A surface crowded with positive charge, yet interrupted by nonpolar patches and a few acids, asks a binder to do several kinds of chemistry at once. Such is this site on small ribosomal subunit protein bS16 from Enterococcus faecalis, approached here by a 64-residue minibinder with three helices. All structures are modeled, and every verdict on binding is a prediction drawn from a computed score for the interface.

Target sequence: MAVKIRLKRMGSKKSPFYRIVVADSRSPRDGRFIETVGTYNPLKDPAEVVLKEDLVLDWLSKGAQPSDTVRNILSKEGVMKKHHEAKNVKK

Starting binder: GPEEEAEILAEVGEPYYYPGYSPRLNRMVNRAEREMVRALRRGVPVDEAARILRDAYAEVEAMQ

Co-folded model of the target and the binder:
């Protein structure tokens, strides 16, 4: 499955707010999102990140590719480290 | 490059204009949003990147 994890802006107010979504990269014309796995609110101090961490890790294990933006966010939250450590398990 | 600019556009979309701001003030906050996204893409710490947008909103509010 060729999927990406990326931001999607959703604010209609003067306070922009973002969803972190999983989308199929093989059908970009569809624009469809498979599901929401978190949110990012940059106007909170400190910036607020909320993740469905187990869901994100599951998608990463299936080969979902985070955009550079999302990878930065996931790294701040420790998710990329957990993903890397799960791949390094010895037999 | 062109793929990077396309990804930035996909994540921030079309500019959103708040009716309570002049066109100039709206351009200031929309530019800051793009700069925050560029910073995130380049690996700037998330809180530091978010400050770009927070500072722009603070400046715009002070100018009203």
């Amino acid at each position: 499955m060729a999927v990406k994890i990326r931001l999607k802006r959703m604010g209609s107010k003067k306070s922009p707010f973002y969803r972190i979504v999983v989308a199929d990269s093989r059908s970009p014309r569809d624009g469809r999102f498979i599901e929401t796995v978190g949110t990012y609110n940059p106007l909170k101090d400190p910036a607020e990140v909320v993740l469905k961490e187990d869901l994100v890790l599951d998608w990463l294990s299936k080969g979902a590719q985070p955009s550079d933006t999302v990878r930065n966010i996931l790294s701040k939250e420790g998710v990329m480290k957990k993903h890397h450590e799960a791949k390094n398990v010895k037999k | 490059g062109p793929e990077e600019e396309a990804e930035i556009l996909a994540e921030v979309g079309e500019p959103y204009y708040y009716p309570g701001y002049s066109p100039r003030l709206n351009r200031m906050v929309n530019r800051a949003e793009r700069e925050m996204v560029r910073a995130l893409r380049r690996g700037v710490p998330v809180d530091e990147a978010a400050r770009i947008l927070r500072d722009a909103y603070a400046e715009v509010e002070a100018m009203q």

Each trial makes one substitution in the parent sequence, meaning the best design so far.

Problem: What does G43N do in the loop between the binder's second and third helices?

Solution: It is slightly superior by the score and joins the parent sequence. Asparagine adds a polar side chain where glycine has none, but both only graze target Asn72, so the contacts do not explain the gain.

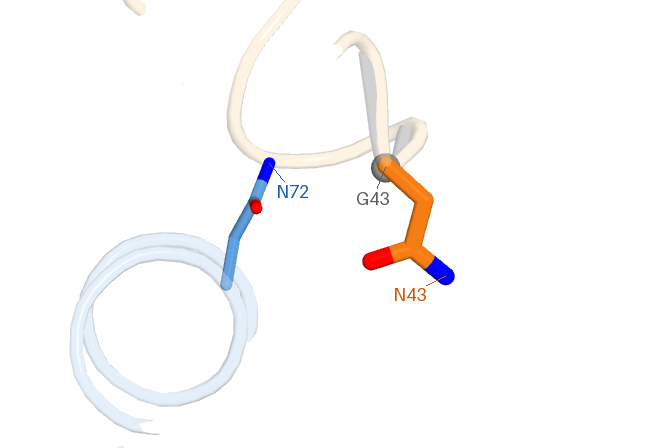
G43N beside target Asn72, with the old residue gray, the new one orange and target residues blue. These views use one predicted model apiece and draw its polar contacts as dashes; the discussion ignores those that don't recur across predictions.

Problem: How does R41T fare in the second helix?

Solution: It is probably inferior by the score, so Arg41 stays. Arginine forms a salt bridge with target Asp68, whereas short, neutral threonine only rests against it. Losing the charge pair is a plausible cost, although contacts also change around binder Tyr16 and Tyr18.

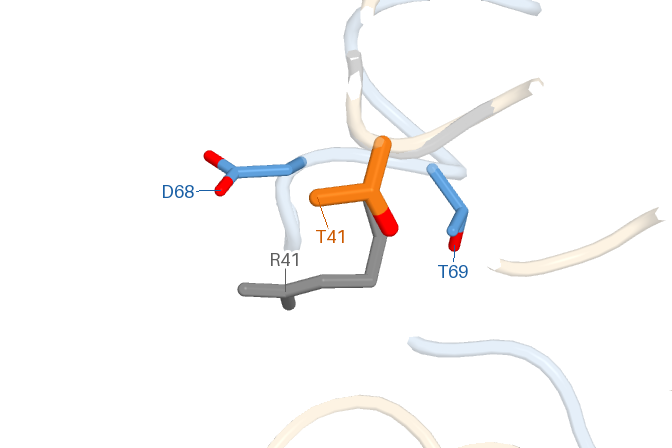
R41T with target Asp68 and Thr69.

Problem: What follows from M36Y in the same helix?

Solution: The variant is far inferior by the score and is discarded. Methionine nestles against target Tyr18, Tyr40 and Pro42. With tyrosine, the binder cannot be placed reliably, leaving no new contacts to interpret. A rigid ring may not fit where a flexible chain does.

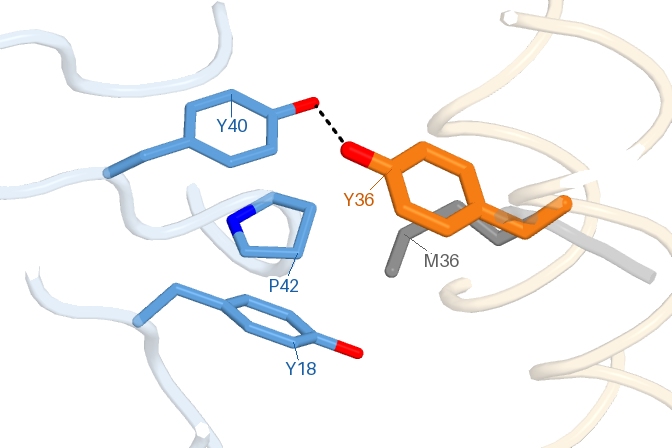
M36Y with target Tyr18, Tyr40 and Pro42.

Problem: How does L40H, a helical turn farther along, compare?

Solution: By the score it is inferior, and Leu40 remains. Leucine lies against target Tyr40 and Thr69, with a backbone hydrogen bond to Asn72. Histidine touches all three and hydrogen bonds to Tyr40 and Asn72, while binder Glu11 loses its bond to target Thr69. The new polar bonding may not repay the cost of taking histidine out of water.

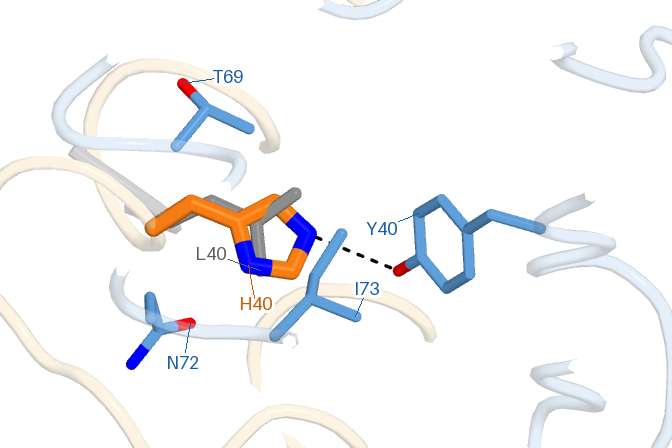
L40H with target Tyr40, Thr69, Asn72 and Ile73.

Problem: What happens when D47E lengthens an acid in the third helix?

Solution: The score is about level, and Asp47 is kept. Both acids hydrogen bond to the backbone of target Ala47. Glutamate adds packing against target Pro46 and Ala47 but approaches the negative Asp45, so gain and repulsion may cancel.

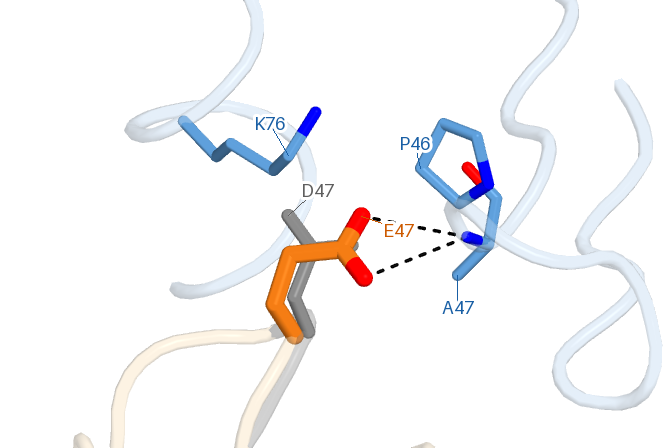
D47E with target Pro46, Ala47 and Lys76.

Problem: What does N43S make of the loop after the second helix?

Solution: It leaves the score essentially unchanged, so Asn43 stays. Serine, like asparagine, scarcely reaches target Asn72. New backbone hydrogen bonds from binder Leu9 and Ala10 to target Arg29 bring no evident benefit.

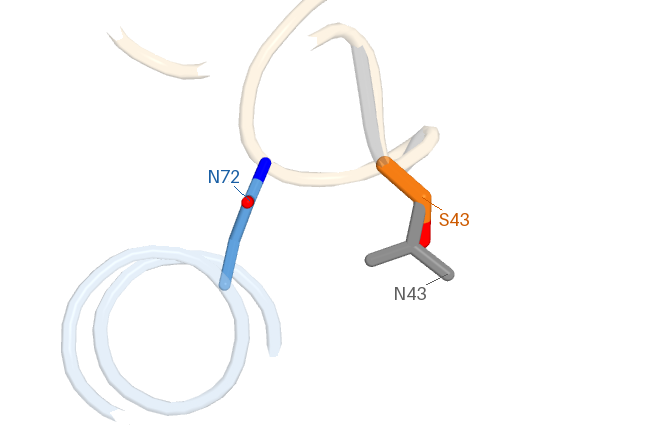
N43S beside target Asn72.

Problem: How does Y16H fare in the loop after the first helix?

Solution: Superior by the score, it enters the parent sequence. Tyrosine spreads across target Arg9, Ser12 and Lys13 and bonds to the Ser12 backbone. Histidine concentrates on Arg9, with packing and a hydrogen bond, and binder Tyr18 gains a bond to the same arginine. A compact polar ring may suit this spot better.

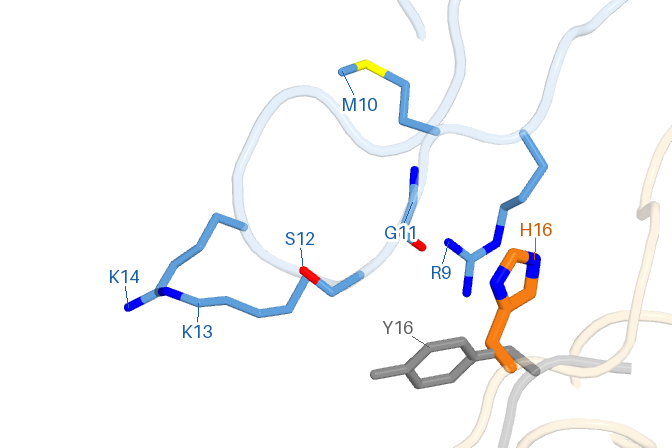
Y16H with the target stretch from Arg9 to Lys14.

Problem: What is the effect of A10E in the first helix?

Solution: The result is superior by the score and is carried forward. Alanine touches target Arg29, whereas glutamate lies against target Arg6 and forms a salt bridge with it. Binder Glu61 also gains a salt bridge to target Lys14. Better charge pairing with this basic surface is the likely reason.

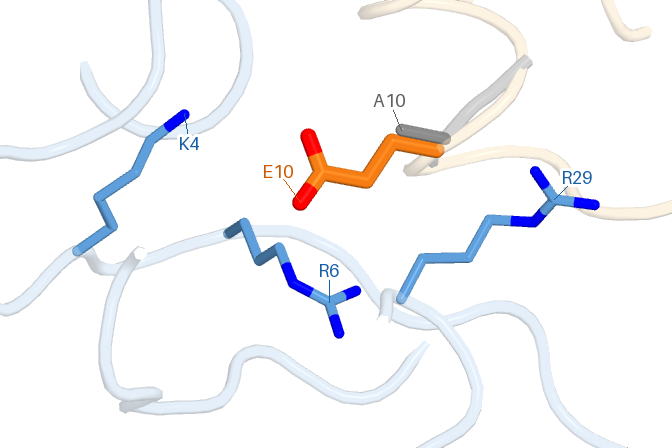
A10E with target Lys4, Arg6 and Arg29.

Problem: How does Y18Q compare in the loop after the binder's first helix?

Solution: The two designs score about alike, and tyrosine is retained. Its ring lies against target Lys13 and Lys14. Glutamine touches only Lys14 but hydrogen bonds to that residue's backbone, which may offset the lost packing.

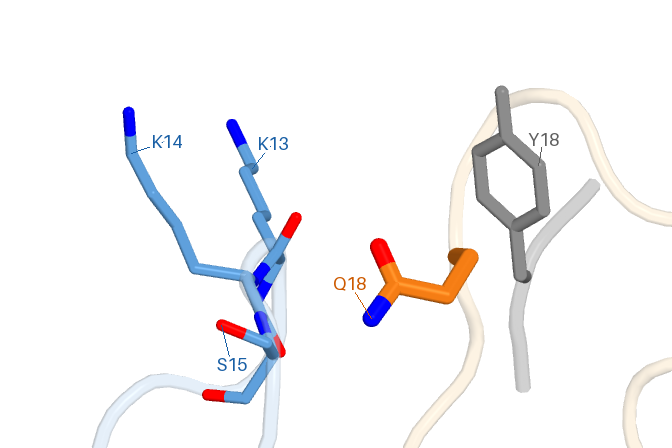
Y18Q with target Lys13, Lys14 and Ser15.

Problem: What comes of A50V in the third helix?

Solution: Valine is inferior by the score, so Ala50 stays. Either residue touches target Pro42, but with valine, binder Met36 loses contact with target Tyr40 and binder Glu11 stops packing against target Thr69. The branched side chain may disturb how the helices sit.

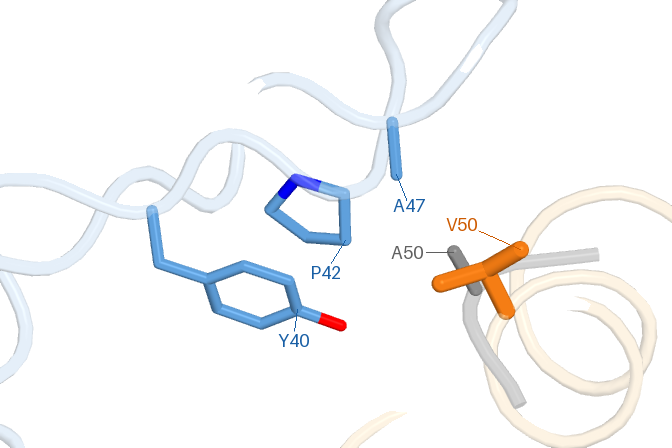
A50V with target Tyr40, Pro42 and Ala47.

Problem: How does D47E fare now that the parent sequence carries His16 and Glu10?

Solution: This time it is inferior by the score and is dropped. Both acids touch target Pro46, bond to the Ala47 backbone and sit near Asp45, so local contacts do not explain the difference. Losses elsewhere, including binder Val46 against target Tyr40, may contribute. A substitution's effect can depend on its background.

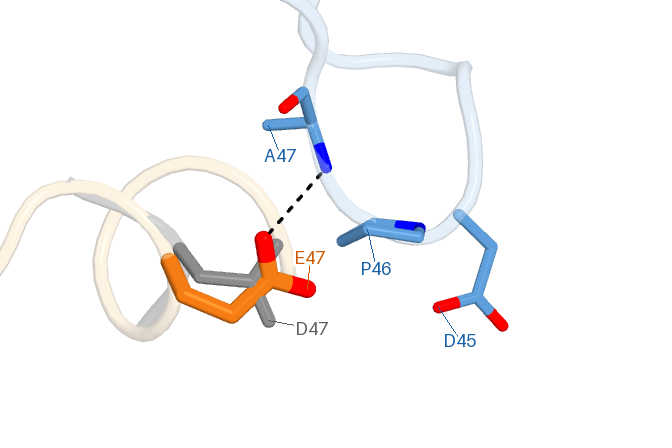
D47E with target Asp45, Pro46 and Ala47.

Problem: What happens when Y18E puts an acid in the loop after the first helix?

Solution: The design is inferior by the score, and binder Tyr18 remains. Glutamate still touches target Lys13 and Lys14 and bonds to the Lys14 backbone, but forms no salt bridge. Binder Glu14 also nears the like-charged target Asp30, as it does with Y18Q. Since glutamine is tolerated, the cost may lie in adding a charge that stays unpaired.

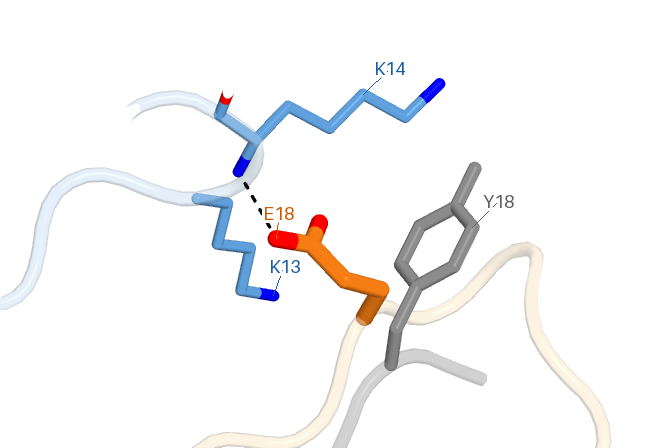
Y18E with target Lys13 and Lys14.

Problem: What does H16W do in that loop?

Solution: Tryptophan proves inferior by the score and is not kept. Histidine in the parent sequence rests on target Arg9, while the larger ring lies on Gly11, Ser12 and Lys13 instead. Binder Glu10 loses its salt bridge to target Arg6, which may outweigh new backbone hydrogen bonds to target Arg9 and Arg29.

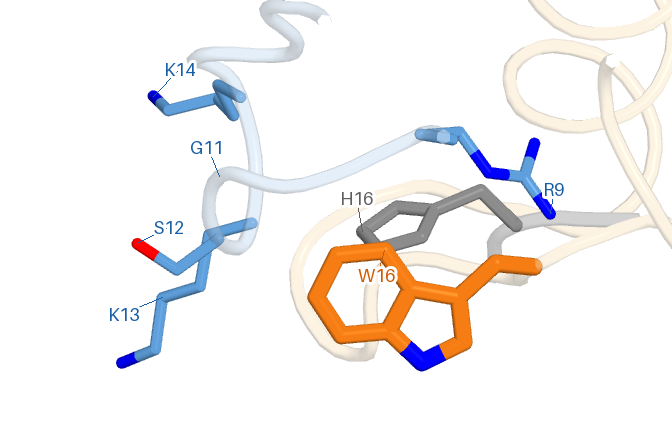
H16W with target Arg9 and Gly11 through Lys14.

Problem: How does V44H fare in the loop before the third helix?

Solution: It roughly ties by the score, leaving Val44 in place. The hydrogen bond to target Asn72 comes from the backbone and survives. The binder does shift, trading the salt bridge between its Glu10 and target Arg6 for one between its Glu7 and target Arg19, so similar scores can hide different arrangements.

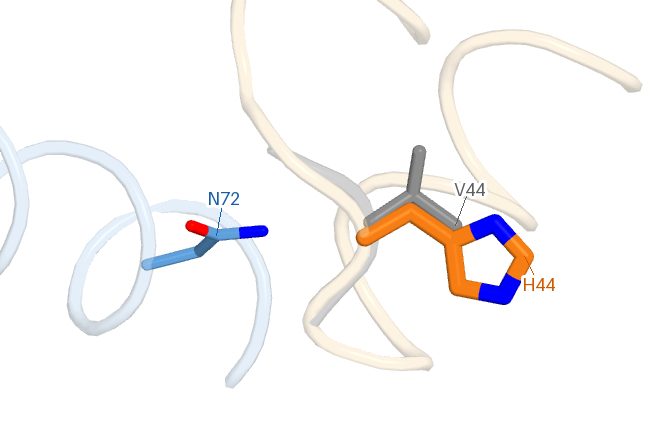
V44H beside target Asn72.

Problem: And what of V44T at the same position?

Solution: The score hardly moves, and valine stays. Threonine has a similar shape and keeps the backbone bond to target Asn72, while its hydroxyl finds no partner on the target.

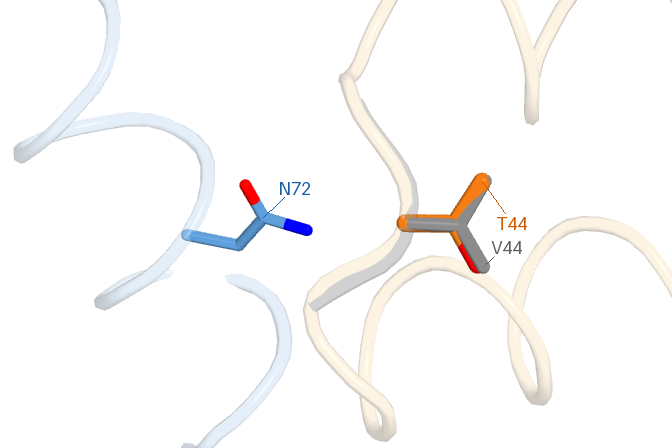
V44T beside target Asn72.

Problem: What is the effect of E33V in the second helix?

Solution: By the score it is far inferior, so Glu33 is retained. Glutamate lies against target Arg9 and Tyr18, making a salt bridge with the first and a hydrogen bond with the second. Short, uncharged valine hardly reaches either. A new hydrogen bond from binder Asn30 to target Arg9 apparently cannot compensate.

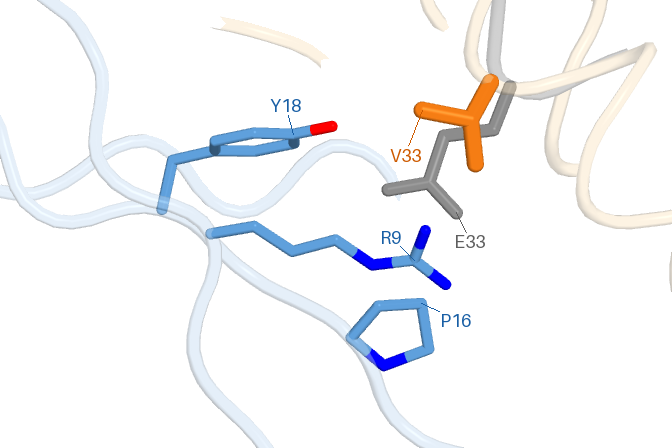
E33V with target Arg9, Pro16 and Tyr18.

Problem: How does H16A compare in the loop after the first helix?

Solution: Alanine is inferior by the score, and His16 stays. Contact with target Arg9 persists, but binder Glu10 loses its salt bridge to target Arg6, as it does with tryptophan. That both a smaller and a larger residue do this suggests that histidine helps position the neighboring helix.

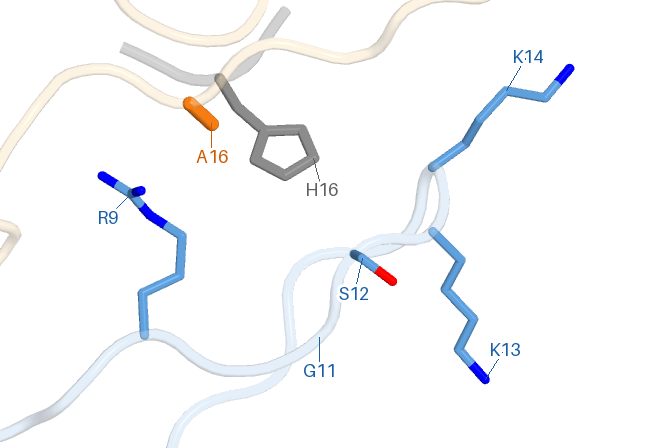
H16A with target Arg9 and Gly11 through Lys14.

Problem: What follows from V44Y in the loop before the third helix?

Solution: It is on a par with the parent sequence by the score and is not adopted. Tyrosine keeps the backbone bond to target Asn72 and adds no contact of its own. Elsewhere, binder Asn43 gains a hydrogen bond to target Lys76, while binder Tyr21 loses touch with target Lys14.

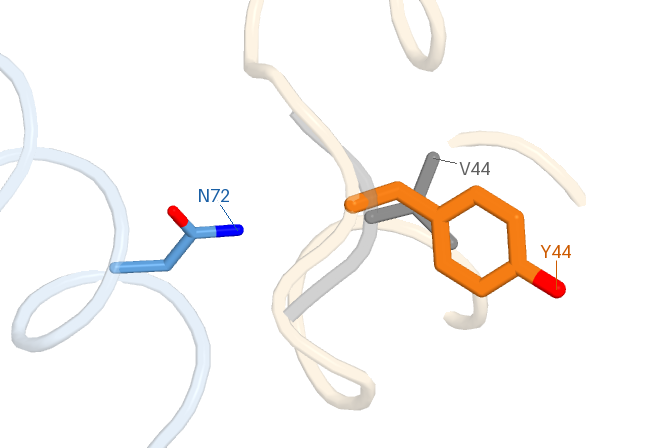
V44Y beside target Asn72.

The best design combines G43N, Y16H and A10E. It is far superior to the start by the score, and its interface is predicted with confidence.

Final binder: GPEEEAEILEEVGEPHYYPGYSPRLNRMVNRAEREMVRALRRNVPVDEAARILRDAYAEVEAMQ

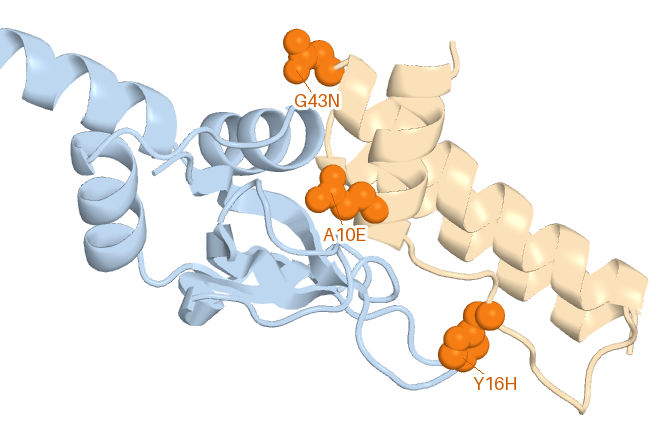
The final complex, with the target pale blue, the binder pale orange and side chains that differ from the start as orange spheres.

The predictions favor acids that pair directly with the target's basic residues: binder Glu33 with Arg9, Glu10 with Arg6 and, though never varied, Glu61 with Lys14. Where the target is acidic, they probably favor binder Arg41 opposite Asp68. Also untested but well connected in the model are binder Glu11, hydrogen bonded to target Leu7, Ser67 and Thr69, and binder Arg54, paired with target Asp45.

Around target Tyr40 and Pro42, the predictions favor nonpolar binder side chains of fitting size: flexible Met36, aliphatic Leu40 and small Ala50. In the binder's loops, position 16 does best with histidine, position 18 accepts tyrosine or glutamine, position 43 takes asparagine or serine, and position 44 tolerates varied side chains, presumably because it bonds through its backbone. For predicted binding, avoid a bulky ring at 36, a polar ring at 40, branching at 50, a longer acid at 47, an unpaired acid at 18 and loss of the acid at 33.